The target is a tail fiber assembly protein from Cupriavidus gilardii, or possibly one domain of it. The site is a largely helical surface, flanked by a strand and by a loop near the end of the chain.

Target sequence: MFAKWIEADGRYAFSETDNGGLEISADEHIALLDGQGRGLRIIEGDDGRPVLSQGGEVDQEIIKKAQAMRRDAMMASAGRRMGPLQDAVDLGIATAAEAELLEDLKRYRVALSRLDMDADQIDWPIEP

The starting design is a 72-residue minibinder that lays its strands across this surface: MKLYLLLPAYDKAEDAYYNVFRTEDGRIFLVRSPRISRVEVSETSLEEVEELVREFREKGVEIIYENLEEVR

Predicted complex (target, then binder):
């Protein structure tokens, strides 16, 4: 396995054939990928070899953005469903099922708003 | 840090969101956000993202918006 630092991309390219990079063991490659899965970053070490870094600050910012976007998408989805239901209630023509669904969606949005967005793993509620 | 969204997608079968971001300095990140597992972040390339889009289309994964042209 070969690891070549790609300056233009700021990352390593890994290949089983010689790509002009440094030779690394299969065990080293697996350890690097496992570290990435746990939120660590693969960076260029002082000797040019790939190393895992606690550069998780960049990853944490990206994770926070992605989680906020997921919550916003879930809030918007519920909101689009609530509009017609609220109109039906306001007009006095909602069925019992429609009124119940509206209340369930309200509770769902409240649950979303109370999630701890700083957590590494969020227990996302199921949309009614 | 300023992030540019290139590809939001949702896989209903996995109940997982995918987001591809670009940083101001041009680095590209893929984020997989499953409902009940840890978020997965990896650095990637535009070529790899284009391949992922083809796979998503074959599997019927919902691509919400695609803006890959901004990185070319």
């Amino acid at each position: 396995m070969f690891a070549k630092w790609i300056e233009a991309d700021g990352r390593y390219a890994f290949s089983e054939t010689d790509n002009g990079g440094l030779e690394i063991s299969a065990d080293e490659h697996i350890a690097l990928l496992d570290g990435q899965g746990r939120g660590l970053r693969i960076i260029e070490g002082d000797d040019g070899r790939p190393v895992l870094s606690q550069g998780g600050e960049v990853d944490q910012e990206i994770i926070k953005k992605a989680q906020a976007m997921r919550r916003d998408a879930m809030m918007a989805s519920a909101g689009r469903r609530m509009g017609p239901l609220q109109d039906a209630v306001d007009l006095g023509i909602a069925t019992a099922a429609e009124a119940e669904l509206l209340e369930d969606l309200k509770r769902y949005r409240v649950a979303l708003s109370r999630l701890d967005m700083d957590a590494d793993q969020i227990d996302w509620p199921i949309e009614p | 840090m300023k992030l540019y969204l290139l590809l939001p997608a949702y896989d209903k079968a996995e109940d997982a969101y995918y987001n591809v971001f670009r940083t101001e300095d041009g680095r590209i990140f893929l984020v997989r956000s499953p409902r009940i597992s840890r978020v997965e972040v990896s650095e990637t390339s535009l070529e790899e993202v284009e391949e992922l889009v083809r796979e998503f289309r074959e599997k019927g994964v919902e691509i919400i918006y695609e803006n890959l042209e901004e990185v070319r």

Every structure and outcome here reflects a computed view of the interface, not a laboratory measurement. Each round makes changes to the incumbent, the best binder so far.

Q: Round 1 makes Phe29Leu, Arg35Lys and Ile36Gly. Binder Phe29 rests on target Val58 and Ile62. In a binder loop, Arg35 lies against target Trp124 and Ile126 and hydrogen-bonds to the Trp124 backbone, while Ile36 bonds through its backbone to target Gln121. What happens?

A: Predicted binding is far weaker, and no reliable pose emerges. Shorter side chains and a more flexible loop may both contribute.

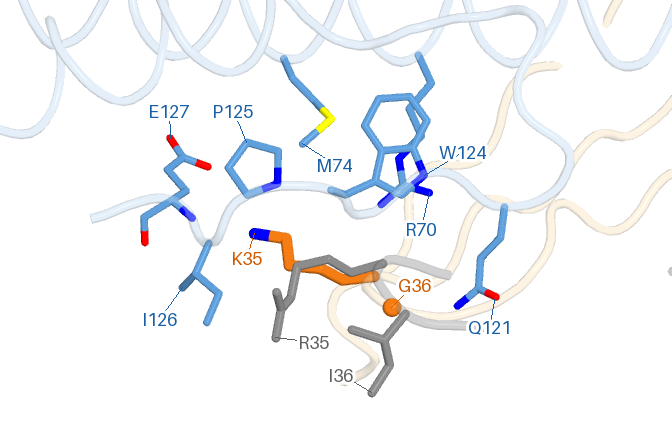
Arg35Lys and Ile36Gly near target Gln121, Trp124 and Ile126, with old side chains gray, new ones orange and target residues blue. Here and below, any dashes link polar atoms that lie close in one sampled model; the text follows the consensus of the predictions, so the two can differ.

Q: Round 2 tries Phe21Leu, Arg27His and Glu48Pro. On the binder's strands, Phe21 contacts target Ile62, Lys65, Ala66 and Met69, and Arg27 sits near target Arg41. Binder Glu48, in a helix, grazes target Arg11. How does this fare?

A: It is a large predicted loss, with the binder's placement uncertain. Leucine may cover the target helix less fully than a ring, and proline may disturb the binder's helix, but no change is isolated.

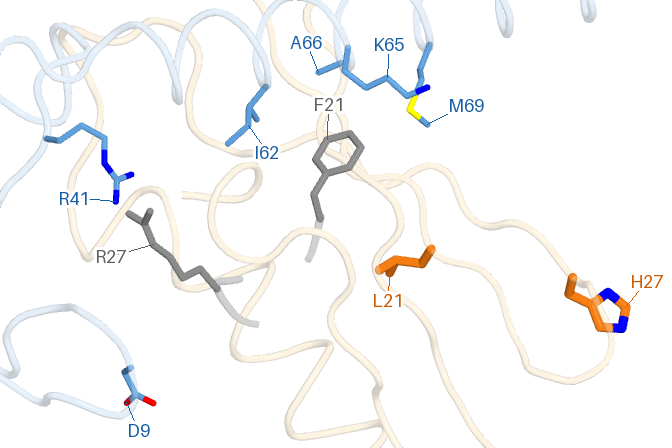
Phe21Leu and Arg27His laid onto the incumbent's pose, with target Arg41, Ile62, Lys65, Ala66 and Met69.

Q: Round 3 combines Leu7Phe, Arg35Lys and Glu62Ser. Binder Leu7, in a strand, and Glu62, in a loop, make no lasting target contact, while Arg35 holds target Trp124 and Ile126. What follows?

A: Predicted affinity is lower, and the complex has no dependable arrangement. Arg35Lys is the natural suspect, since lysine keeps the charge but lacks arginine's flat, hydrogen-bonding guanidinium group.

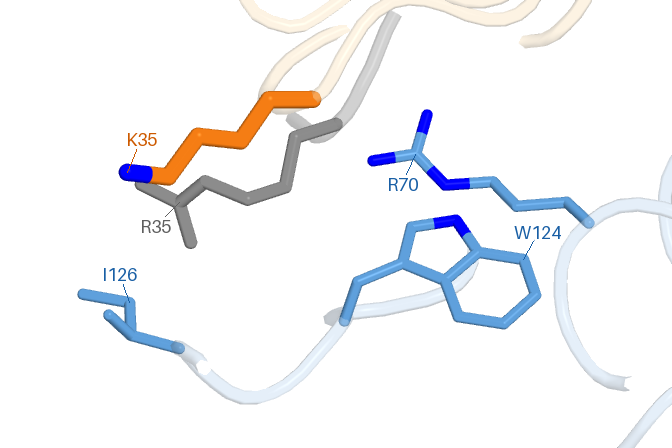
Arg35Lys laid onto the incumbent's pose, beside target Arg70, Trp124 and Ile126.

Q: Round 4 pairs Met1Ser with Arg35Phe. Binder Met1 touches target Val58, Glu61 and Ile62, with a backbone hydrogen bond to Glu61, and Arg35 meets target Trp124 and Ile126. Which way does it go?

A: The pair is predicted to diminish binding, leaving no trustworthy pose. Phenylalanine is flat but cannot donate arginine's side-chain hydrogen bond, which may matter, as may the smaller serine.

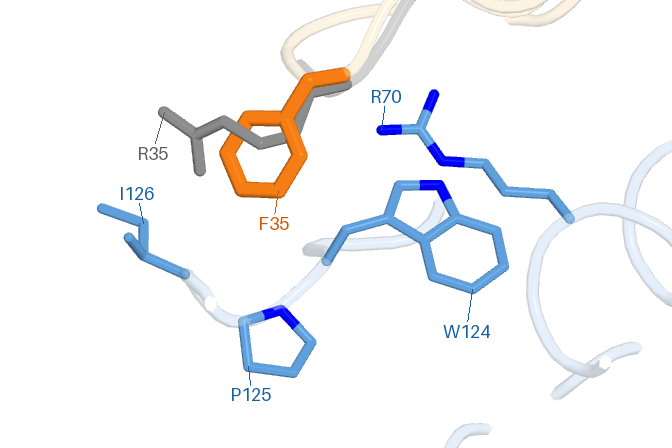
Arg35Phe laid onto the incumbent's pose, near target Trp124, Pro125 and Ile126.

Q: Round 5 makes Met1Gln alone, at the binder's tip, where methionine lies on target Val58, Glu61 and Ile62. What is the effect?

A: Predicted binding is essentially unchanged, so the incumbent stays. Gln1 only brushes target Val58 and Glu61, and binder Leu3 trades target Lys65 for Glu61. The methionine's packing seems dispensable.

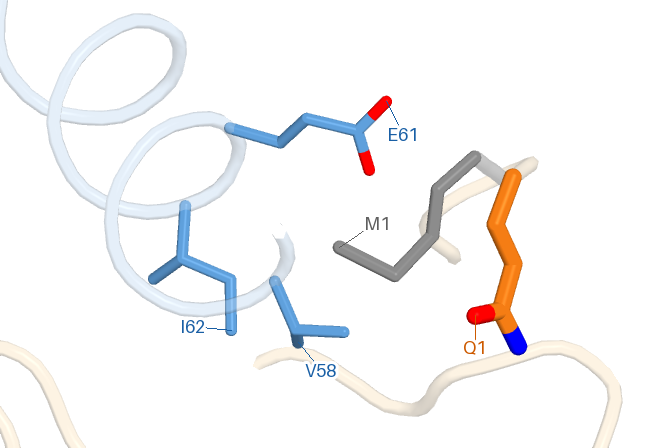
Met1Gln with target Val58, Glu61 and Ile62.

Q: Round 6 tests Arg27Met. This arginine, on the binder's third strand, puts its positive charge close to that of target Arg41. What does a neutral side chain do?

A: It is predicted to diminish binding greatly, and the binder cannot be placed with confidence. The contacts do not explain this, since removing a like charge would ordinarily help.

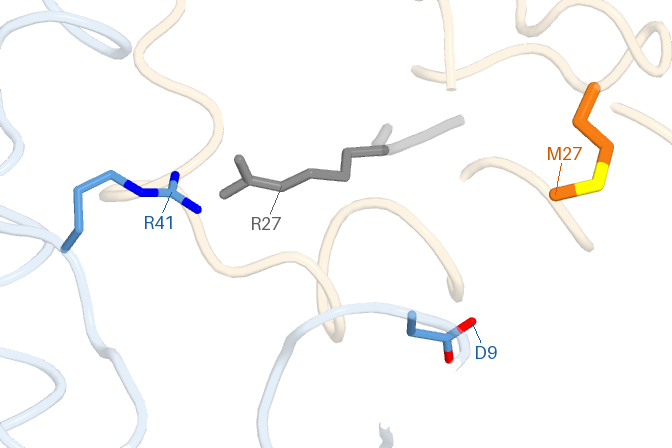
Arg27Met laid onto the incumbent's pose, with target Asp9 and Arg41.

Q: Round 7 makes Tyr17Gln and Ser33Glu on the binder's strands. Tyr17 leans on target Arg70 and Ala73, and the backbone of Ser33 hydrogen-bonds to that arginine. How does the pair compare?

A: A predicted loss results, without a clear pose. Glutamate might seem suited to arginine, but it could crowd this spot, or the lost tyrosine ring could outweigh any attraction.

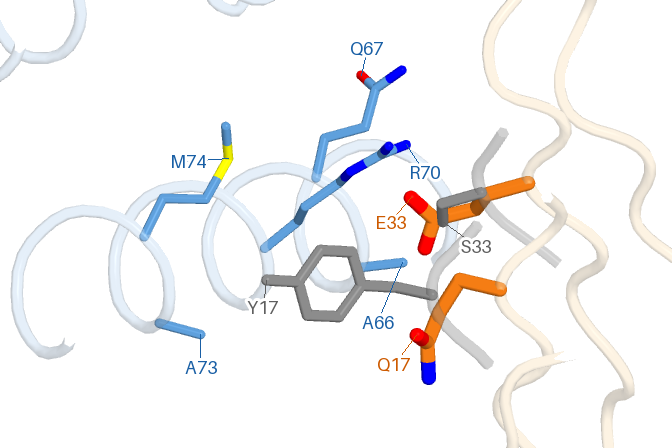
Ser33Glu and Tyr17Gln near target Gln67, Arg70 and Ala73.

Q: Round 8 makes Asn19Phe on the binder's second strand, where asparagine touches target Met69. What happens?

A: Predicted binding is stronger, and this becomes the incumbent. Phe19 covers target Ala66, Met69 and Arg70, probably because a ring suits their nonpolar portions better than a small amide does. Binder Ser33 also gains a hydrogen bond to target Arg70, and binder Val41 reaches target Asp59.

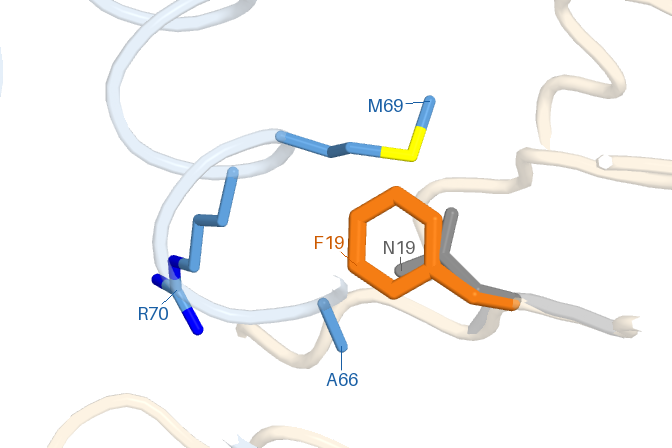
Asn19Phe with target Ala66, Met69 and Arg70, the old binder laid onto the new pose.

Q: Round 9 tries Asp15Trp, Arg35Val and Arg38Ser. Binder Asp15 now only skims target Arg70, binder Arg38 grazes target Gln121, and Arg35 still holds target Trp124 and Ile126. What is the result?

A: Predicted affinity is lower. Trp15 finds no steady partner, Val35 merely brushes target Arg70, and Ser38 stays marginal. Binder Ile36 loses its bond to target Gln121, suggesting a loosened hold on the target loop.

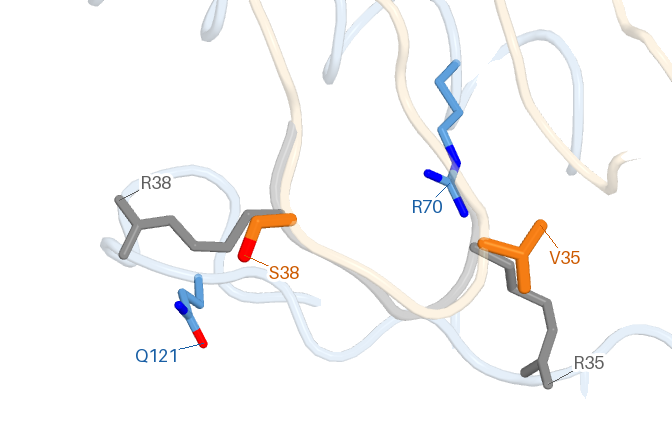
Arg35Val and Arg38Ser with target Arg70 and Gln121, the old binder laid onto the new pose.

Q: Round 10 makes Glu43Arg on the binder's fourth strand. Glu43 formed a salt bridge with target Arg41 at the start but has no persistent contact in the incumbent. What does reversing its charge do?

A: The predicted loss is large, and no convincing pose remains. Repulsion from target Arg41 is plausible, though the incumbent's contacts do not establish it.

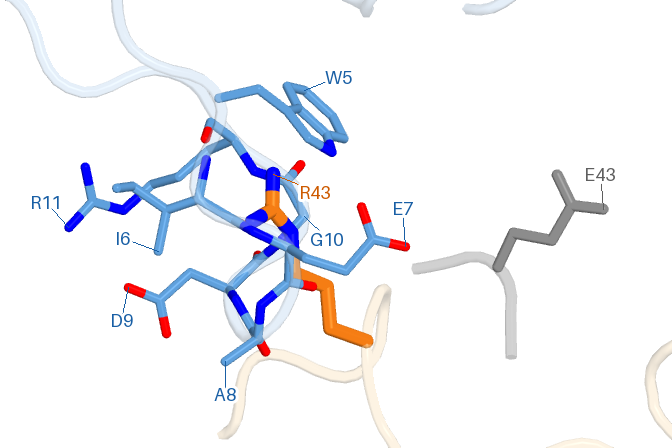
Glu43Arg laid onto the incumbent's pose, with target residues Trp5 through Arg11.

Q: Round 11 combines Ile36Met, Val39Ala and Ser42Glu. In the binder loop, the Ile36 backbone bonds to target Gln121 and Val39 rests on target Ile63. On the next strand, Ser42 grazes target Arg41. How does this fare?

A: The trio is predicted to boost binding and is carried forward. Met36 keeps the backbone bond, Ala39 lightly touches target Ile63 and Gln67, and Glu42 has no stable contact. Binder Arg38 now lies against target Asp120, so the loop may settle better, but no single change can take the credit.

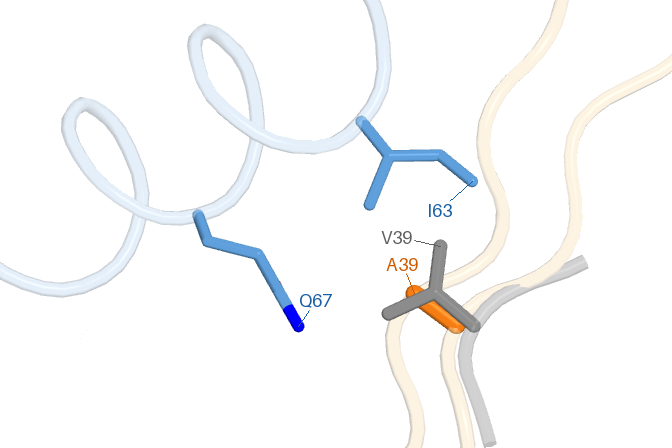
Val39Ala beside target Ile63 and Gln67.

Q: Round 12 makes Leu5Tyr and Phe29Leu on the binder's strands, where Leu5 meets target Met69 and Phe29 meets target Ile62. Which way does it go?

A: Predicted binding is weaker. Both new side chains keep those partners, though binder Met1 loses its backbone bond to target Glu61. Such similar contacts leave the cause unclear.

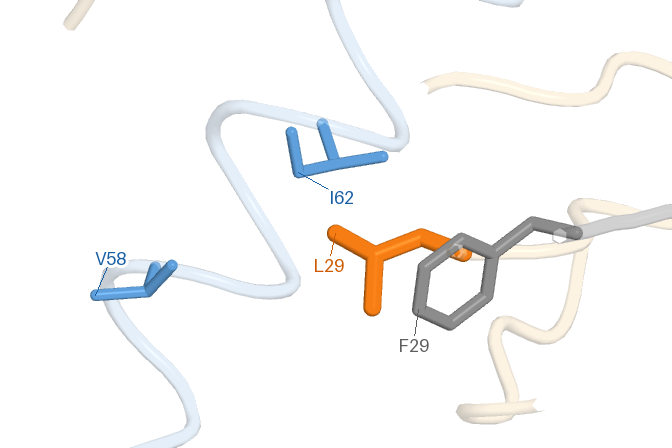
Phe29Leu with target Val58 and Ile62.

Q: Round 13 tries Val31Tyr, Arg35Gln and Met36Phe. Binder Val31, on a strand, touches target Ala66. In the binder loop, Arg35 lies on target Trp124 and Ile126, and the Met36 backbone bonds to target Gln121. What follows?

A: This is a predicted loss. Tyr31 contacts target Ile63 and Ala66, Gln35 hydrogen-bonds to target Arg70 and the Trp124 backbone, and Phe36 reaches target Ile126. However, binder Ser33 loses a hydrogen bond to target Gln67, and binder Arg38 leaves target Asp120. The new contacts apparently fail to repay those given up.

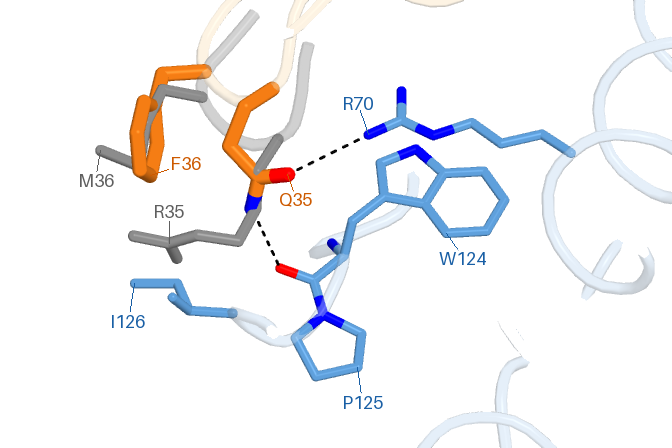
Arg35Gln and Met36Phe near target Arg70, Trp124 and Ile126.

Q: Round 14 pairs Phe29His with Ser37Gly. Binder Phe29 sits on target Ile62, and Ser37, in the binder loop, brushes target Gln121. What is the effect?

A: Predicted affinity is higher, giving a new incumbent with a shifted pose. His29 keeps target Ile62 and hydrogen-bonds to target Arg41, while the Gly37 backbone bonds to target Asp123. Binder Asp15 gains a salt bridge and a backbone bond with target Arg70, and binder Tyr17 regains target Ala73. Binder Met36 and Arg38 give up their links to target Gln121 and Asp120. A polar ring may suit this edge of the site, and glycine may free the loop to turn, but their shares cannot be separated.

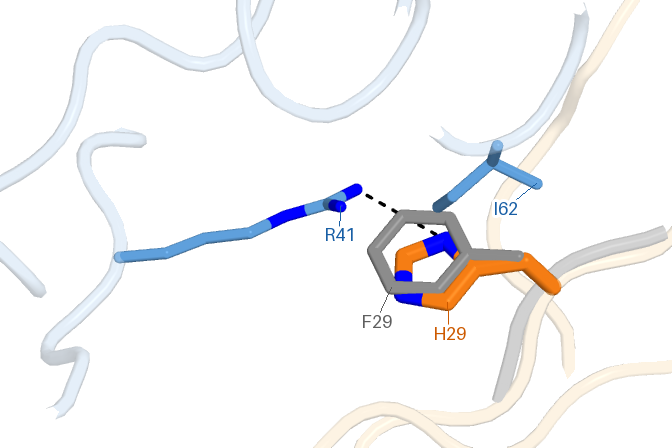
Phe29His with target Arg41 and Ile62, the old binder laid onto the new pose.

Q: Round 15 makes Arg35Val alone. Binder Arg35 lies against target Trp124 and Ile126, bonding to the Trp124 backbone through both its own backbone and its side chain. How does valine compare?

A: It is predicted to diminish binding. Val35 keeps the backbone pairing and contact with Trp124, but loses the side-chain bond and Ile126. Binder Asp15 also loses its backbone bond to target Arg70, and binder Met36 parts from target Asp123. Arginine's reach and hydrogen bonding probably work together here.

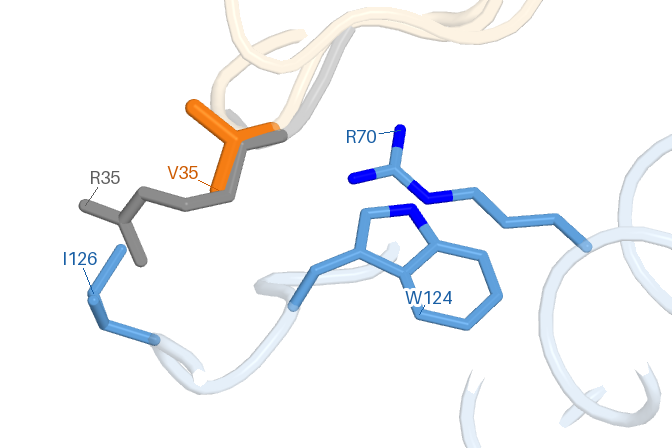
Arg35Val with target Arg70, Trp124 and Ile126, the old binder laid onto the new pose.

Q: Round 16 makes Arg35Glu and Ala39Gln in the binder loop. Arg35 holds target Trp124 and Ile126, while Ala39 skims target Ile63 and Gln67. What happens?

A: Predicted binding is much weaker. Gln39 bonds to the backbone of target Ile63, but Glu35 only grazes target Arg70, Ile122 and Trp124. Binder Asp15 and Ser33 lose hydrogen bonds to target Arg70, and Ser33 another to target Gln67. A likely contributor is that a carboxylate cannot donate arginine's bond to the target backbone.

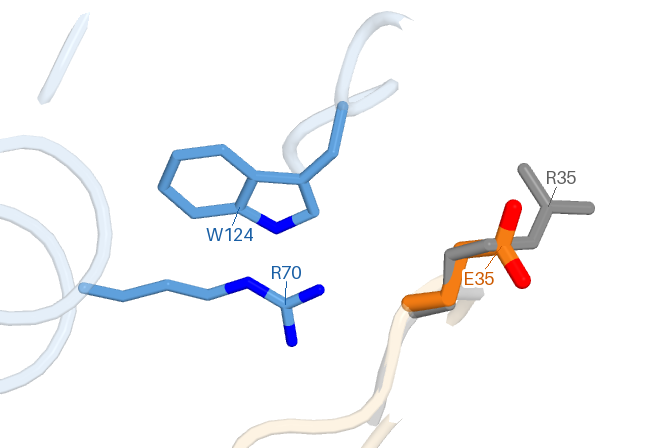
Arg35Glu with target Arg70 and Trp124, the old binder laid onto the new pose.

The best design is that of round 14, carrying Asn19Phe, Phe29His, Ile36Met, Ser37Gly, Val39Ala and Ser42Glu. Its predicted binding is far stronger than the starting design's, and its interface is modelled with confidence.

Final sequence: MKLYLLLPAYDKAEDAYYFVFRTEDGRIHLVRSPRMGRAEVEETSLEEVEELVREFREKGVEIIYENLEEVR

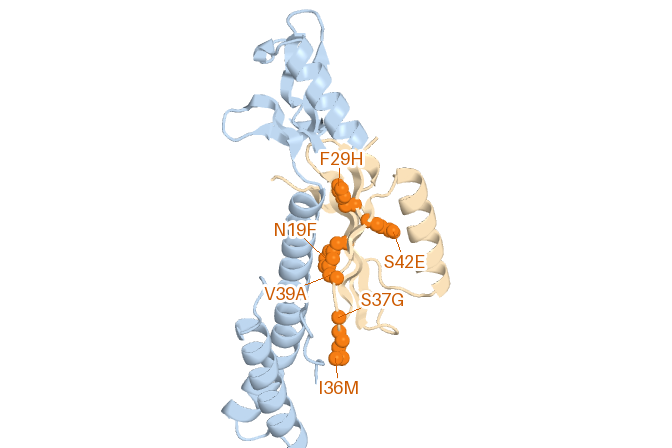
The final complex, with the target pale blue, the binder pale orange and side chains that differ from the start as orange spheres.

The predictions favor a binder that covers target Ile62, Ala66, Met69 and Ala73 with aromatic side chains at positions 17, 19 and 21, supported by aliphatic ones at 3, 5 and 31. Phe19 is the only gain traced to a single change. Around this core, they favor Asp15 and Ser33 as polar partners for target Arg70, and arginine at 35 to engage target Trp124 and Ile126. Histidine at 29, facing target Arg41, is favored together with glycine at 37, and Met36, Ala39 and Glu42 are likewise supported only as a group.

Binder position 1 tolerates glutamine. The predictions argue against replacing Arg35 or Arg27, or putting arginine at 43, even though the last two positions show no steady favorable contact in the final design. They also disfavor leucine at 21 or 29 and glutamine at 17, although those were tried only alongside other changes.